# Mutating a minibinder against a dienelactone hydrolase family protein

A phenylalanine on one of the target's helices sits at the center of a cluster of binder side chains. The target is a dienelactone hydrolase family protein from Hyphomicrobiales, possibly a single domain of it, and the binder is a 65-residue minibinder. All structures and effects on binding described here come from computation, and none is measured.

Target sequence: MCRRSSATASGRNWRRPKEYGAAPIRAFHGEADVWNPILPCRDYVDRLKAGGHDATITIYPGAHHAFDDPGSPSYNVKDDAQTSRKCFRREESGRLINADSGRPFSWDDACVEMGPAVQYNSAAAHLSETAVKEFLAHSFDLK

Starting binder sequence: MRNFSEEEKKIVKELAQEFVDAKTDEDKEKVEKKKKKNFPDIPLYELLIDFLVYVTGLIIIIIFN

Structure prediction before any mutation:
């Protein structure tokens, strides 16, 4: 499912998808992201849109995780970081269940992998910044 | 959710306009300096989104991956 990374979100806690009913959602995702694969996030946003939510996802060809962070100019494998990229999970009565085990998801689960990567992408960073500024200009009613 | 004083509301609106208008690295540095001076404990995007939530009563979510 979608994960918050360096993004700003109100409430400071990432909530379950159904708790974001009326909220505007703007997701910005790198197509090449090996930390948080794009398909689960795109599918989630598409379901929200089909349900009438004000939700969009923008996908940047070739961009990686943390594409907006100029501090990671080279492809950088984070050997000690965990990713749930191979974990299939379902929501059940407000709980996140590991689809393989039938138990609540845990970062100790066998599907959890180590060593996802990040890389800055200046084109994606610029385009996403422009999109965020357009959203903020509209939201603040700026000129 | 935090409350904003009238002075803080003015400053946040100024920061939002200055951020949107920022074109050069110098402009961006000025915005970050002003943000750090007035709101040192919160990132700029989080501040702007918190303010929008405060004034509108809506939850607003921006996700970067």
């Amino acid at each position: 499912m979608c994960r918050r990374s360096s993004a700003t979100a109100s409430g400071r806690n990432w909530r379950r998808p159904k708790e974001y009913g009326a909220a505007p959602i703007r997701a910005f995702h790198g197509e090449a992201d090996v930390w948080n694969p794009i398909l689960p996030c795109r599918d989630y946003v598409d379901r929200l849109k089909a349900g009438g939510h004000d939700a969009t996802i923008t996908i940047y060809p070739g961009a990686h995780h943390a594409f907006d962070d100029p501090g990671s100019p080279s492809y950088n494998v984070k050997d000690d970081a965990q990713t749930s990229r191979k974990c299939f999970r379902r929501e059940e009565s407000g709980r996140l269940i590991n689809a393989d085990s039938g138990r609540p998801f845990s970062w100790d689960d066998a599907c959890v992998e180590m060593g996802p990567a990040v890389q800055y992408n200046s084109a994606a960073a610029h385009l996403s910044e422009t999109a965020v500024k357009e959203f903020l200009a509209h939201s603040f009613d700026l000129k | 959710m935090r409350n904003f004083s009238e002075e803080e509301k003015k400053i946040v609106k100024e920061l939002a306009q200055e951020f949107v208008d920022a074109k050069t690295d110098e402009d961006k540095e000025k915005v970050e300096k002003k943000k750090k001076k007035n709101f040192p404990d919160i990132p700029l995007y989080e501040l702007l989104i918190d303010f929008l939530v405060y004034v509108t009563g809506l939850i607003i979510i921006i996700i970067f991956n």

That phenylalanine is the target's Phe140, which meets the binder's first and third helices. The binder's C-terminal strand also pairs with the target strand containing Arg26 and Phe28. Each candidate carries mutations in the binder and is compared with the parent, the best design so far.

## Candidate 1: L48F/L52Q/F64Y

In the binder's third helix, Leu48 touches target Phe140, and Leu52 touches Ser139 and Phe140. Strand residue Phe64 lies against the target's Phe28, Phe67, Asp68, Ser128 and Val132. True or false: L48F/L52Q/F64Y is predicted to outperform the parent in binding the target.

Result: False, it is predicted to underperform. The binder shifts position. Its Phe48 adds target Leu136, Gln52 keeps the same neighbors, and Tyr64 hydrogen bonds to target Ser128 but leaves Phe28. Adding polar groups to largely hydrophobic patches may be costly, though no mutation is isolated.

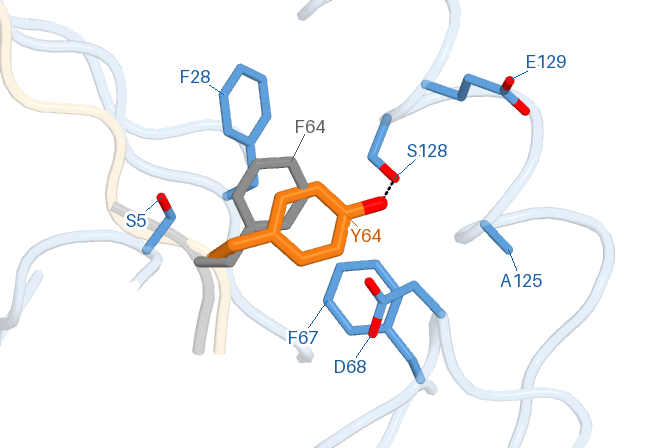
F64Y near target Phe28, Phe67 and Ser128, with the old side chain gray, the new one orange and target residues blue. Dashes in these pictures mark polar contacts in a single prediction; the text follows the consensus of the predictions, so the two can differ.

## Candidate 2: V53S/I60V

Binder Val53, in the third helix, has no lasting contact with the target, while loop residue Ile60 rests on target Pro24 and Phe135. Is predicted binding enhanced by V53S/I60V?

Result: Yes, enhanced, and this candidate becomes the parent. Ser53 still has no regular partner, and the smaller Val60 touches the same target residues as before. The contacts do not explain the gain.

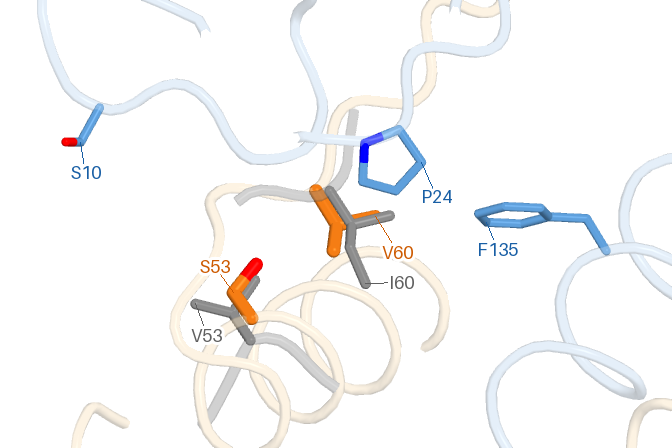
I60V and V53S, shown with target Pro24 and Phe135.

## Candidate 3: Q17N/F51Y

Gln17 in the binder's first helix reaches target Leu142, and Phe51 in the third leans on target Phe140. Is the predicted effect of Q17N/F51Y on affinity positive, negative, or null?

Result: Negative. Tyr51 stays on Phe140, but Asn17 loses Leu142, and binder Val20 loses target Lys133. Asparagine, one carbon shorter than glutamine, may lack the reach, although the new hydroxyl at 51 could also contribute.

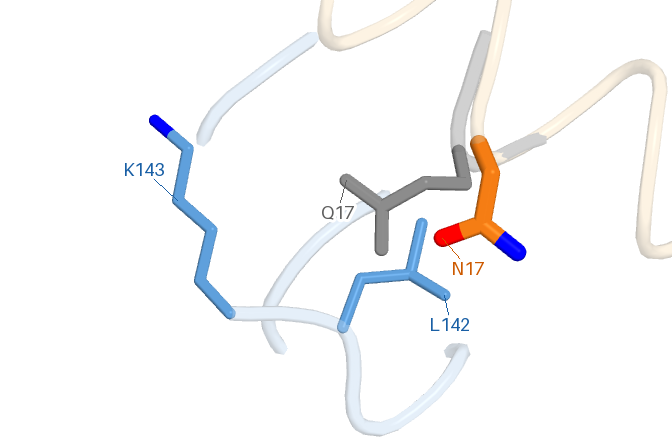
Q17N beside target Leu142 and Lys143.

## Candidate 4: N65Q

In this parent, the binder's terminal Asn65 holds the target through backbone hydrogen bonding with Phe28. True or false: N65Q would outperform the parent in computed binding.

Result: False, the two would tie, so the parent stays. Gln65 keeps the Phe28 link, adds backbone bonding with target Ala66, touches His29 and hydrogen bonds to Asn36. New polar contacts may only repay the cost of displacing water.

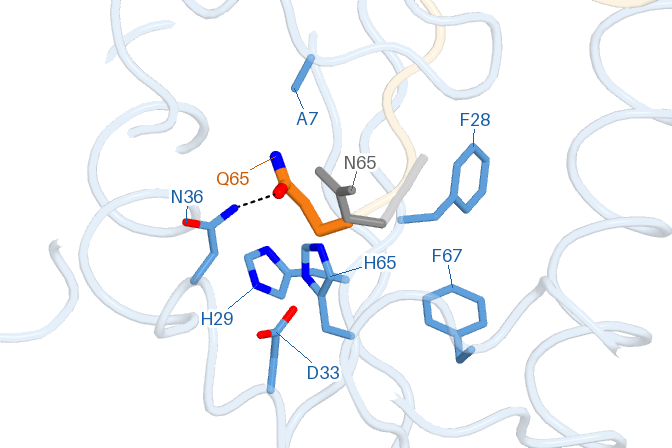
N65Q among target Phe28, His29 and Asn36.

## Candidate 5: L52E/V60P/N65F

Binder Leu52 covers target Ser139 and Phe140, Val60 meets Pro24 and Phe135, and Asn65 bonds to the Phe28 backbone. Is modelled binding enhanced by L52E/V60P/N65F?

Result: No, greatly diminished. The binder cannot be placed reliably, so its contacts cannot be read. A charge beside target Phe140 or a rigid proline just before the binder's strand could be responsible, but the mutations cannot be separated.

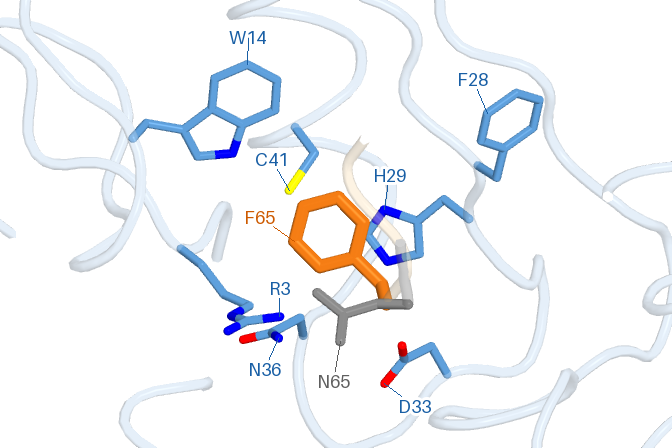
N65F, drawn with target Trp14, His29, Asn36 and Cys41.

## Candidate 6: Q17E/I49P/I59V

Binder Gln17 touches target Leu142. Ile49, in the third helix, grazes target Thr8, and loop residue Ile59 grazes Arg15, Ala23 and Pro24. Is the expected effect of Q17E/I49P/I59V on affinity positive, negative, or null?

Result: Strongly negative. Glu17 loses Leu142, Pro49 only brushes target Ala7, and Val59 settles on Ala23. The binder moves, and its Val12 and Leu48 come off Phe140. Proline disrupts helical hydrogen bonding, making I49P a plausible but unproven cause.

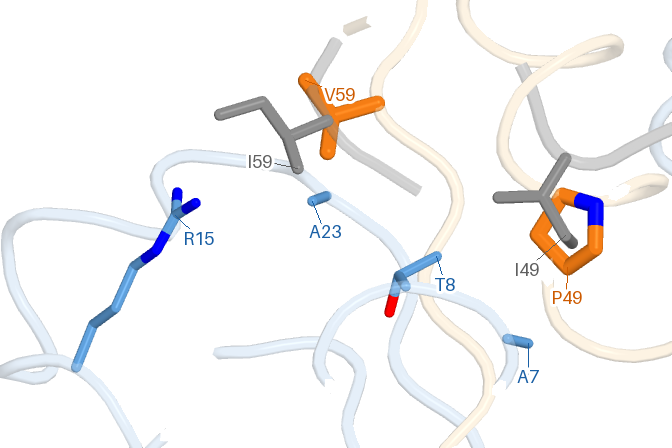
I59V and I49P with target Ala7, Thr8, Arg15 and Ala23.

## Candidate 7: L58V/I59D/N65F

In the loop before the binder's strand, Leu58 lies on target Ala22 and Ala23, and Ile59 skims Arg15, Ala23 and Pro24. Asn65 bonds to the target's Phe28 backbone. True or false: L58V/I59D/N65F is predicted to bind better than the parent.

Result: True, it is predicted to outperform the parent and takes its place. Val58 only brushes target Pro24, but Asp59 forms a salt bridge with Arg15. Phe65 lies against target His29, Asn36 and Cys41, with backbone bonds to Phe28 and Ala66. Charge pairing and ring burial may both help. N65F also appears in candidate 5, which suggests that its companions cause the loss there.

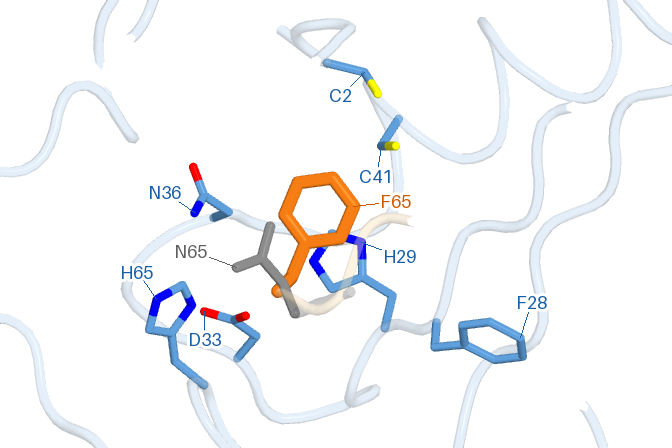
N65F against target His29, Asn36 and Cys41.

## Candidate 8: F51L

The ring of binder Phe51 sits against target Phe140. Is predicted binding enhanced by F51L?

Result: No, essentially unaltered, and the parent is kept. Leu51 still touches Phe140. Binder Val12 loses that ring, while Lys13 gains target Leu142. An aliphatic side chain apparently serves as well as an aromatic one here.

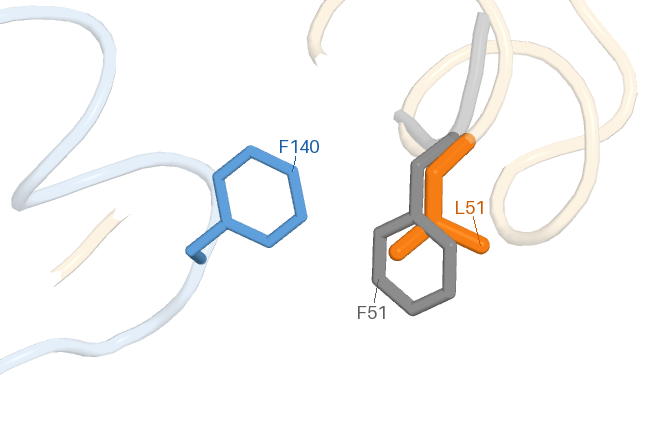
F51L next to target Phe140.

## Candidate 9: I61Y

Ile61 begins the binder's strand, touching target Ile25 and bonding through its backbone to Pro24 and Arg26. Is the computed effect of I61Y on affinity positive, negative, or null?

Result: Positive, making this the new parent. Tyr61 retains those contacts, extends to target Tyr20 and Ala23, and hydrogen bonds to Arg15. Tyrosine probably suits this spot because its ring covers nonpolar surface while its hydroxyl finds a polar partner.

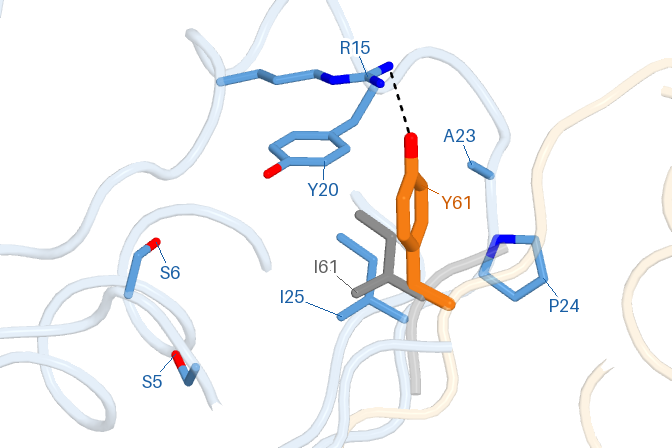
I61Y with target Arg15, Tyr20, Ala23 and Ile25.

## Candidate 10: F65Q

Binder Phe65 now nestles among target Trp14, His29, Asn36 and Cys41. True or false: F65Q would outperform the parent in predicted binding.

Result: False, it would underperform. Gln65 keeps the backbone pairing and His29, and hydrogen bonds to target Asn36 and the Arg3 backbone. It gives up Trp14 and Cys41, and binder Ile63 also loses Trp14. The polar bonds seem not to replace the ring's packing in this candidate.

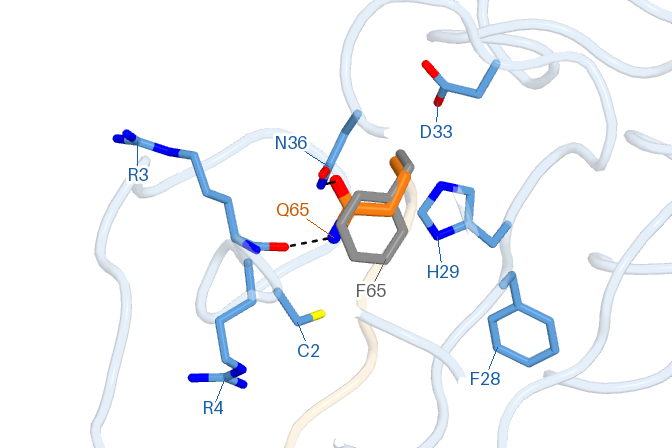
F65Q near target Arg3, His29 and Asn36.

## Candidate 11: V20I/V58L

Val20, in the binder's first helix, contacts target Lys133 and Leu142, while Val58 has only glancing contact with Ala22, Ala23 and Pro24. Is modelled binding enhanced by V20I/V58L?

Result: No, sharply diminished. Ile20 moves to target Leu136 and Ala137, and Leu58 just grazes Ala22. Binder Val12 and Leu48 lose Phe140, and Gln17 loses Leu142. Extra bulk at 20 may dislodge the helices, though restoring Leu58 could share the blame.

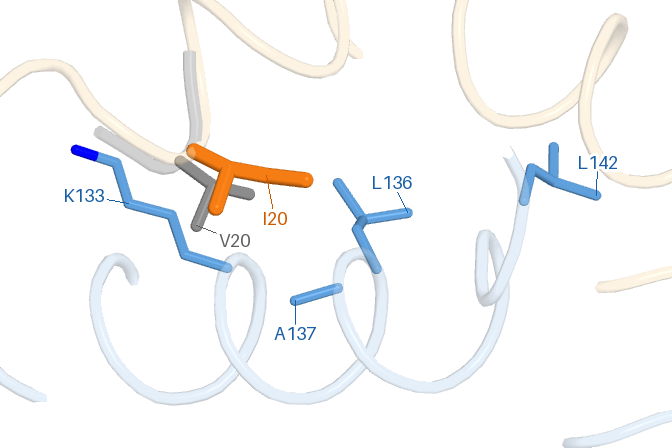
V20I among target Lys133, Leu136, Ala137 and Leu142.

## Candidate 12: D50Q/F65Q

Asp50, in the binder's third helix, has no regular target partner, whereas Phe65 touches target Trp14, His29, Asn36 and Cys41. Is the predicted effect of D50Q/F65Q on affinity positive, negative, or null?

Result: Null, so the parent remains. Gln50 likewise has no partner, and Gln65 again touches target His29 and bonds to Asn36. Since F65Q alone is unfavorable, D50Q may compensate, but the contacts do not show how. The ring's advantage may also be modest.

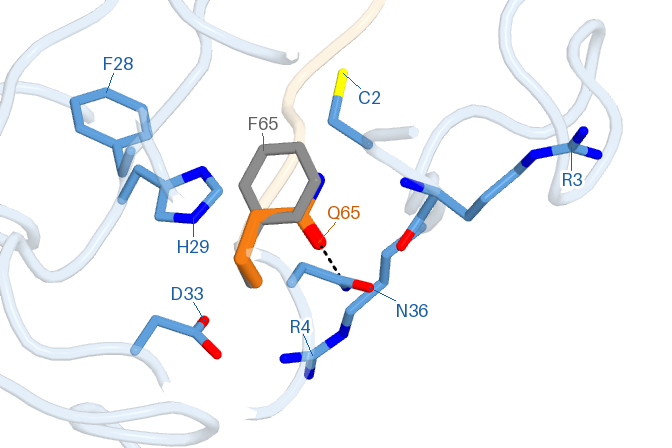
F65Q, shown with target Phe28, His29 and Asn36.

## Candidate 13: L52Y/V60M/F65H

Binder Leu52 meets target Ser139 and Phe140, Val60 meets Pro24 and Phe135, and Phe65 lies by Trp14, His29, Asn36 and Cys41. True or false: L52Y/V60M/F65H is expected to bind better than the parent.

Result: False, a tie is expected, and the parent stands. Tyr52 adds target Pro24, while Met60 retains only Phe135. His65 bonds to target Asn36 but leaves Trp14 and Cys41, and binder Val12 and Ala16 lose Phe140. Gains and losses may cancel.

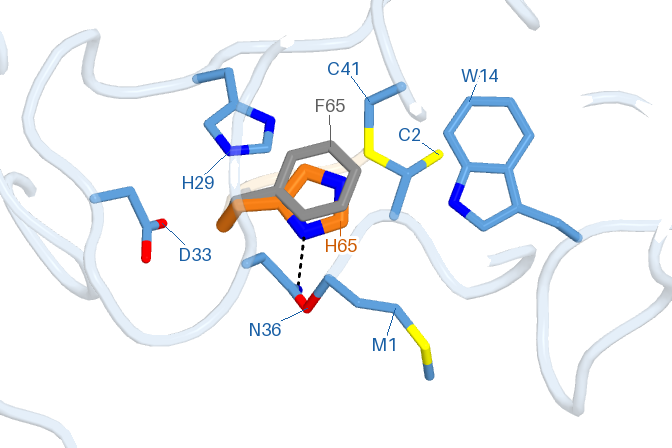
F65H with target Trp14, His29, Asn36 and Cys41.

## Candidate 14: D59I

In the current parent, binder Asp59 only skims target Arg15, Ala23 and Pro24, without a persistent salt bridge. Is computed binding enhanced by D59I?

Result: No, greatly diminished. Ile59 brushes Ala23 and Pro24 but not Arg15. So small a change in contacts hardly explains so large a loss. Aspartate may attract the arginine without a fixed bond, or favor the loop shape that positions the binder's strand.

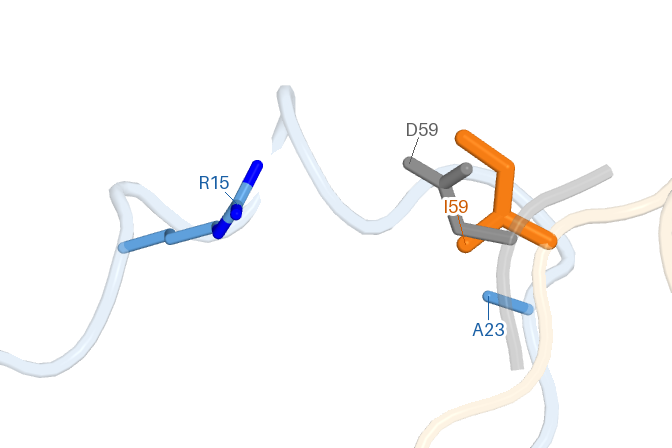
D59I beside target Arg15 and Ala23.

## Candidate 15: L52N

Binder Leu52 spans Ser139 and Phe140 on the target helix. Is the modelled effect of L52N on affinity positive, negative, or null?

Result: Strongly negative. Asn52 keeps only Phe140, and binder Val12 and Leu48 lose their hold on that ring. A short polar side chain probably loosens the hydrophobic cluster. This fits the losses in candidates carrying Gln52 or Glu52, and the tie in the one carrying Tyr52.

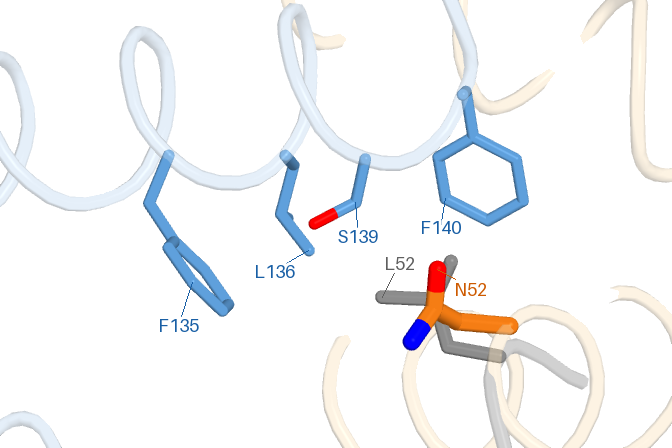
L52N near target Leu136, Ser139 and Phe140.

## Candidate 16: Y61P

Binder Tyr61 hydrogen bonds to target Arg15, covers Tyr20, Ala23 and Ile25, and pairs its backbone with Pro24 and Arg26. True or false: Y61P would outperform the parent in predicted binding.

Result: False, it would underperform by a wide margin. Pro61 keeps target Ile25 and Arg26 and gains Arg4, but loses the rest. Proline has no backbone NH to donate to Pro24, so strand pairing likely suffers along with side-chain packing.

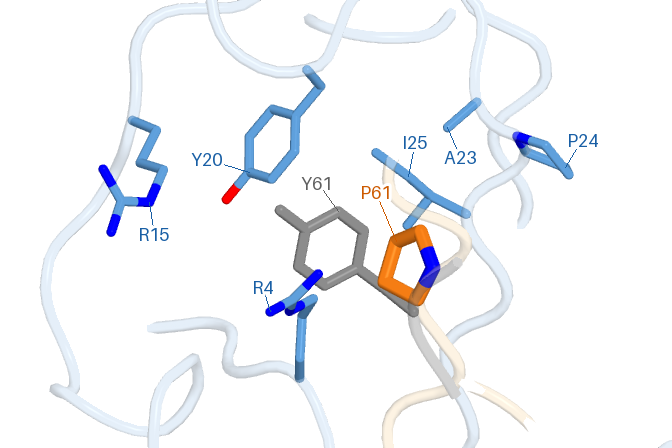
Y61P with target Arg15, Tyr20, Pro24 and Ile25.

## Candidate 17: D59E/Y61F

Binder Asp59 lies loosely by target Arg15, Ala23 and Pro24, while Tyr61 bonds to Arg15 and touches Tyr20, Ala23 and Ile25. Is predicted binding enhanced by D59E/Y61F?

Result: No, diminished. Glu59 keeps its charge yet no longer approaches target Arg15. Phe61 preserves the strand pairing but loses Tyr20 and, lacking a hydroxyl, the Arg15 bond. Disengaging the arginine is a likely reason, though either mutation could dominate.

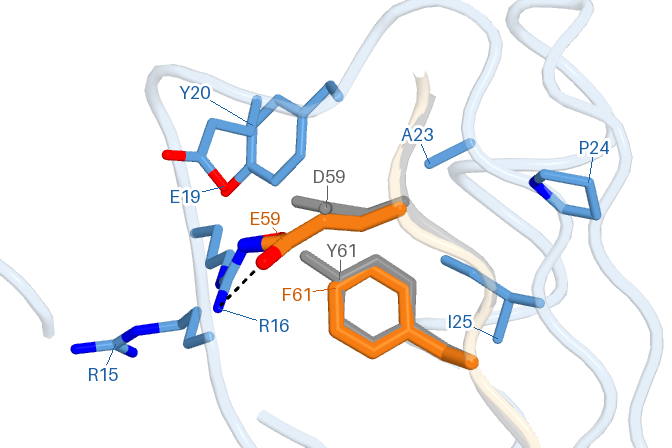
Y61F and D59E around target Arg15, Tyr20 and Ala23.

## The overall best design

Candidate 9 is the best, carrying V53S/L58V/I59D/I60V/I61Y/N65F. It is predicted to bind far better than the starting design, with a confidently modelled interface.

Final binder sequence: MRNFSEEEKKIVKELAQEFVDAKTDEDKEKVEKKKKKNFPDIPLYELLIDFLSYVTGVDVYIIFF

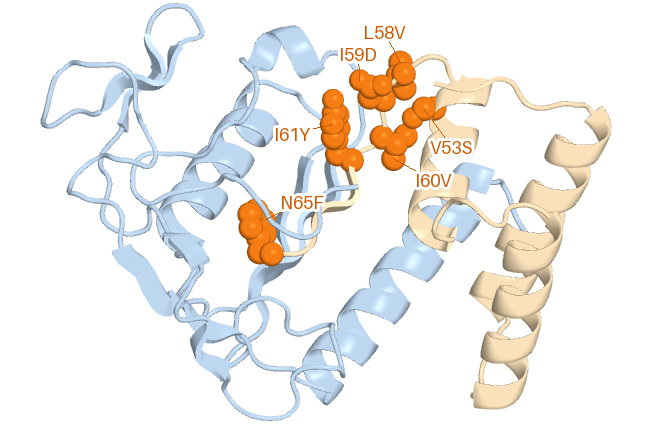
The whole final complex, with the target pale blue, the binder pale orange and side chains that differ from the start as orange spheres.

## What this target wants from a binder

The predictions favor a hydrophobic cluster around target Phe140, supplied by binder Val12, Ala16, Leu48, Phe51 and Leu52. Position 51 accepts leucine, but 52 appears to need substantial nonpolar surface. Nearby, binder Gln17 and Val20 are best retained against target Leu142 and Lys133.

They also favor an intact binder strand paired with the target from Pro24 to Phe28, with hydrophobic Val60, Ile62, Ile63 and Phe64 along the way. Tyrosine is preferred at 61 and aspartate at 59, both near target Arg15. Phenylalanine at 65 fits by target Trp14 and Cys41, although glutamine or histidine is tolerated alongside other mutations.

The clearest predicted liabilities are asparagine at 52, isoleucine at 59 and proline at 61. Proline at 49 or 60 and extra bulk at 20 are also suspect, though these appear only in combinations.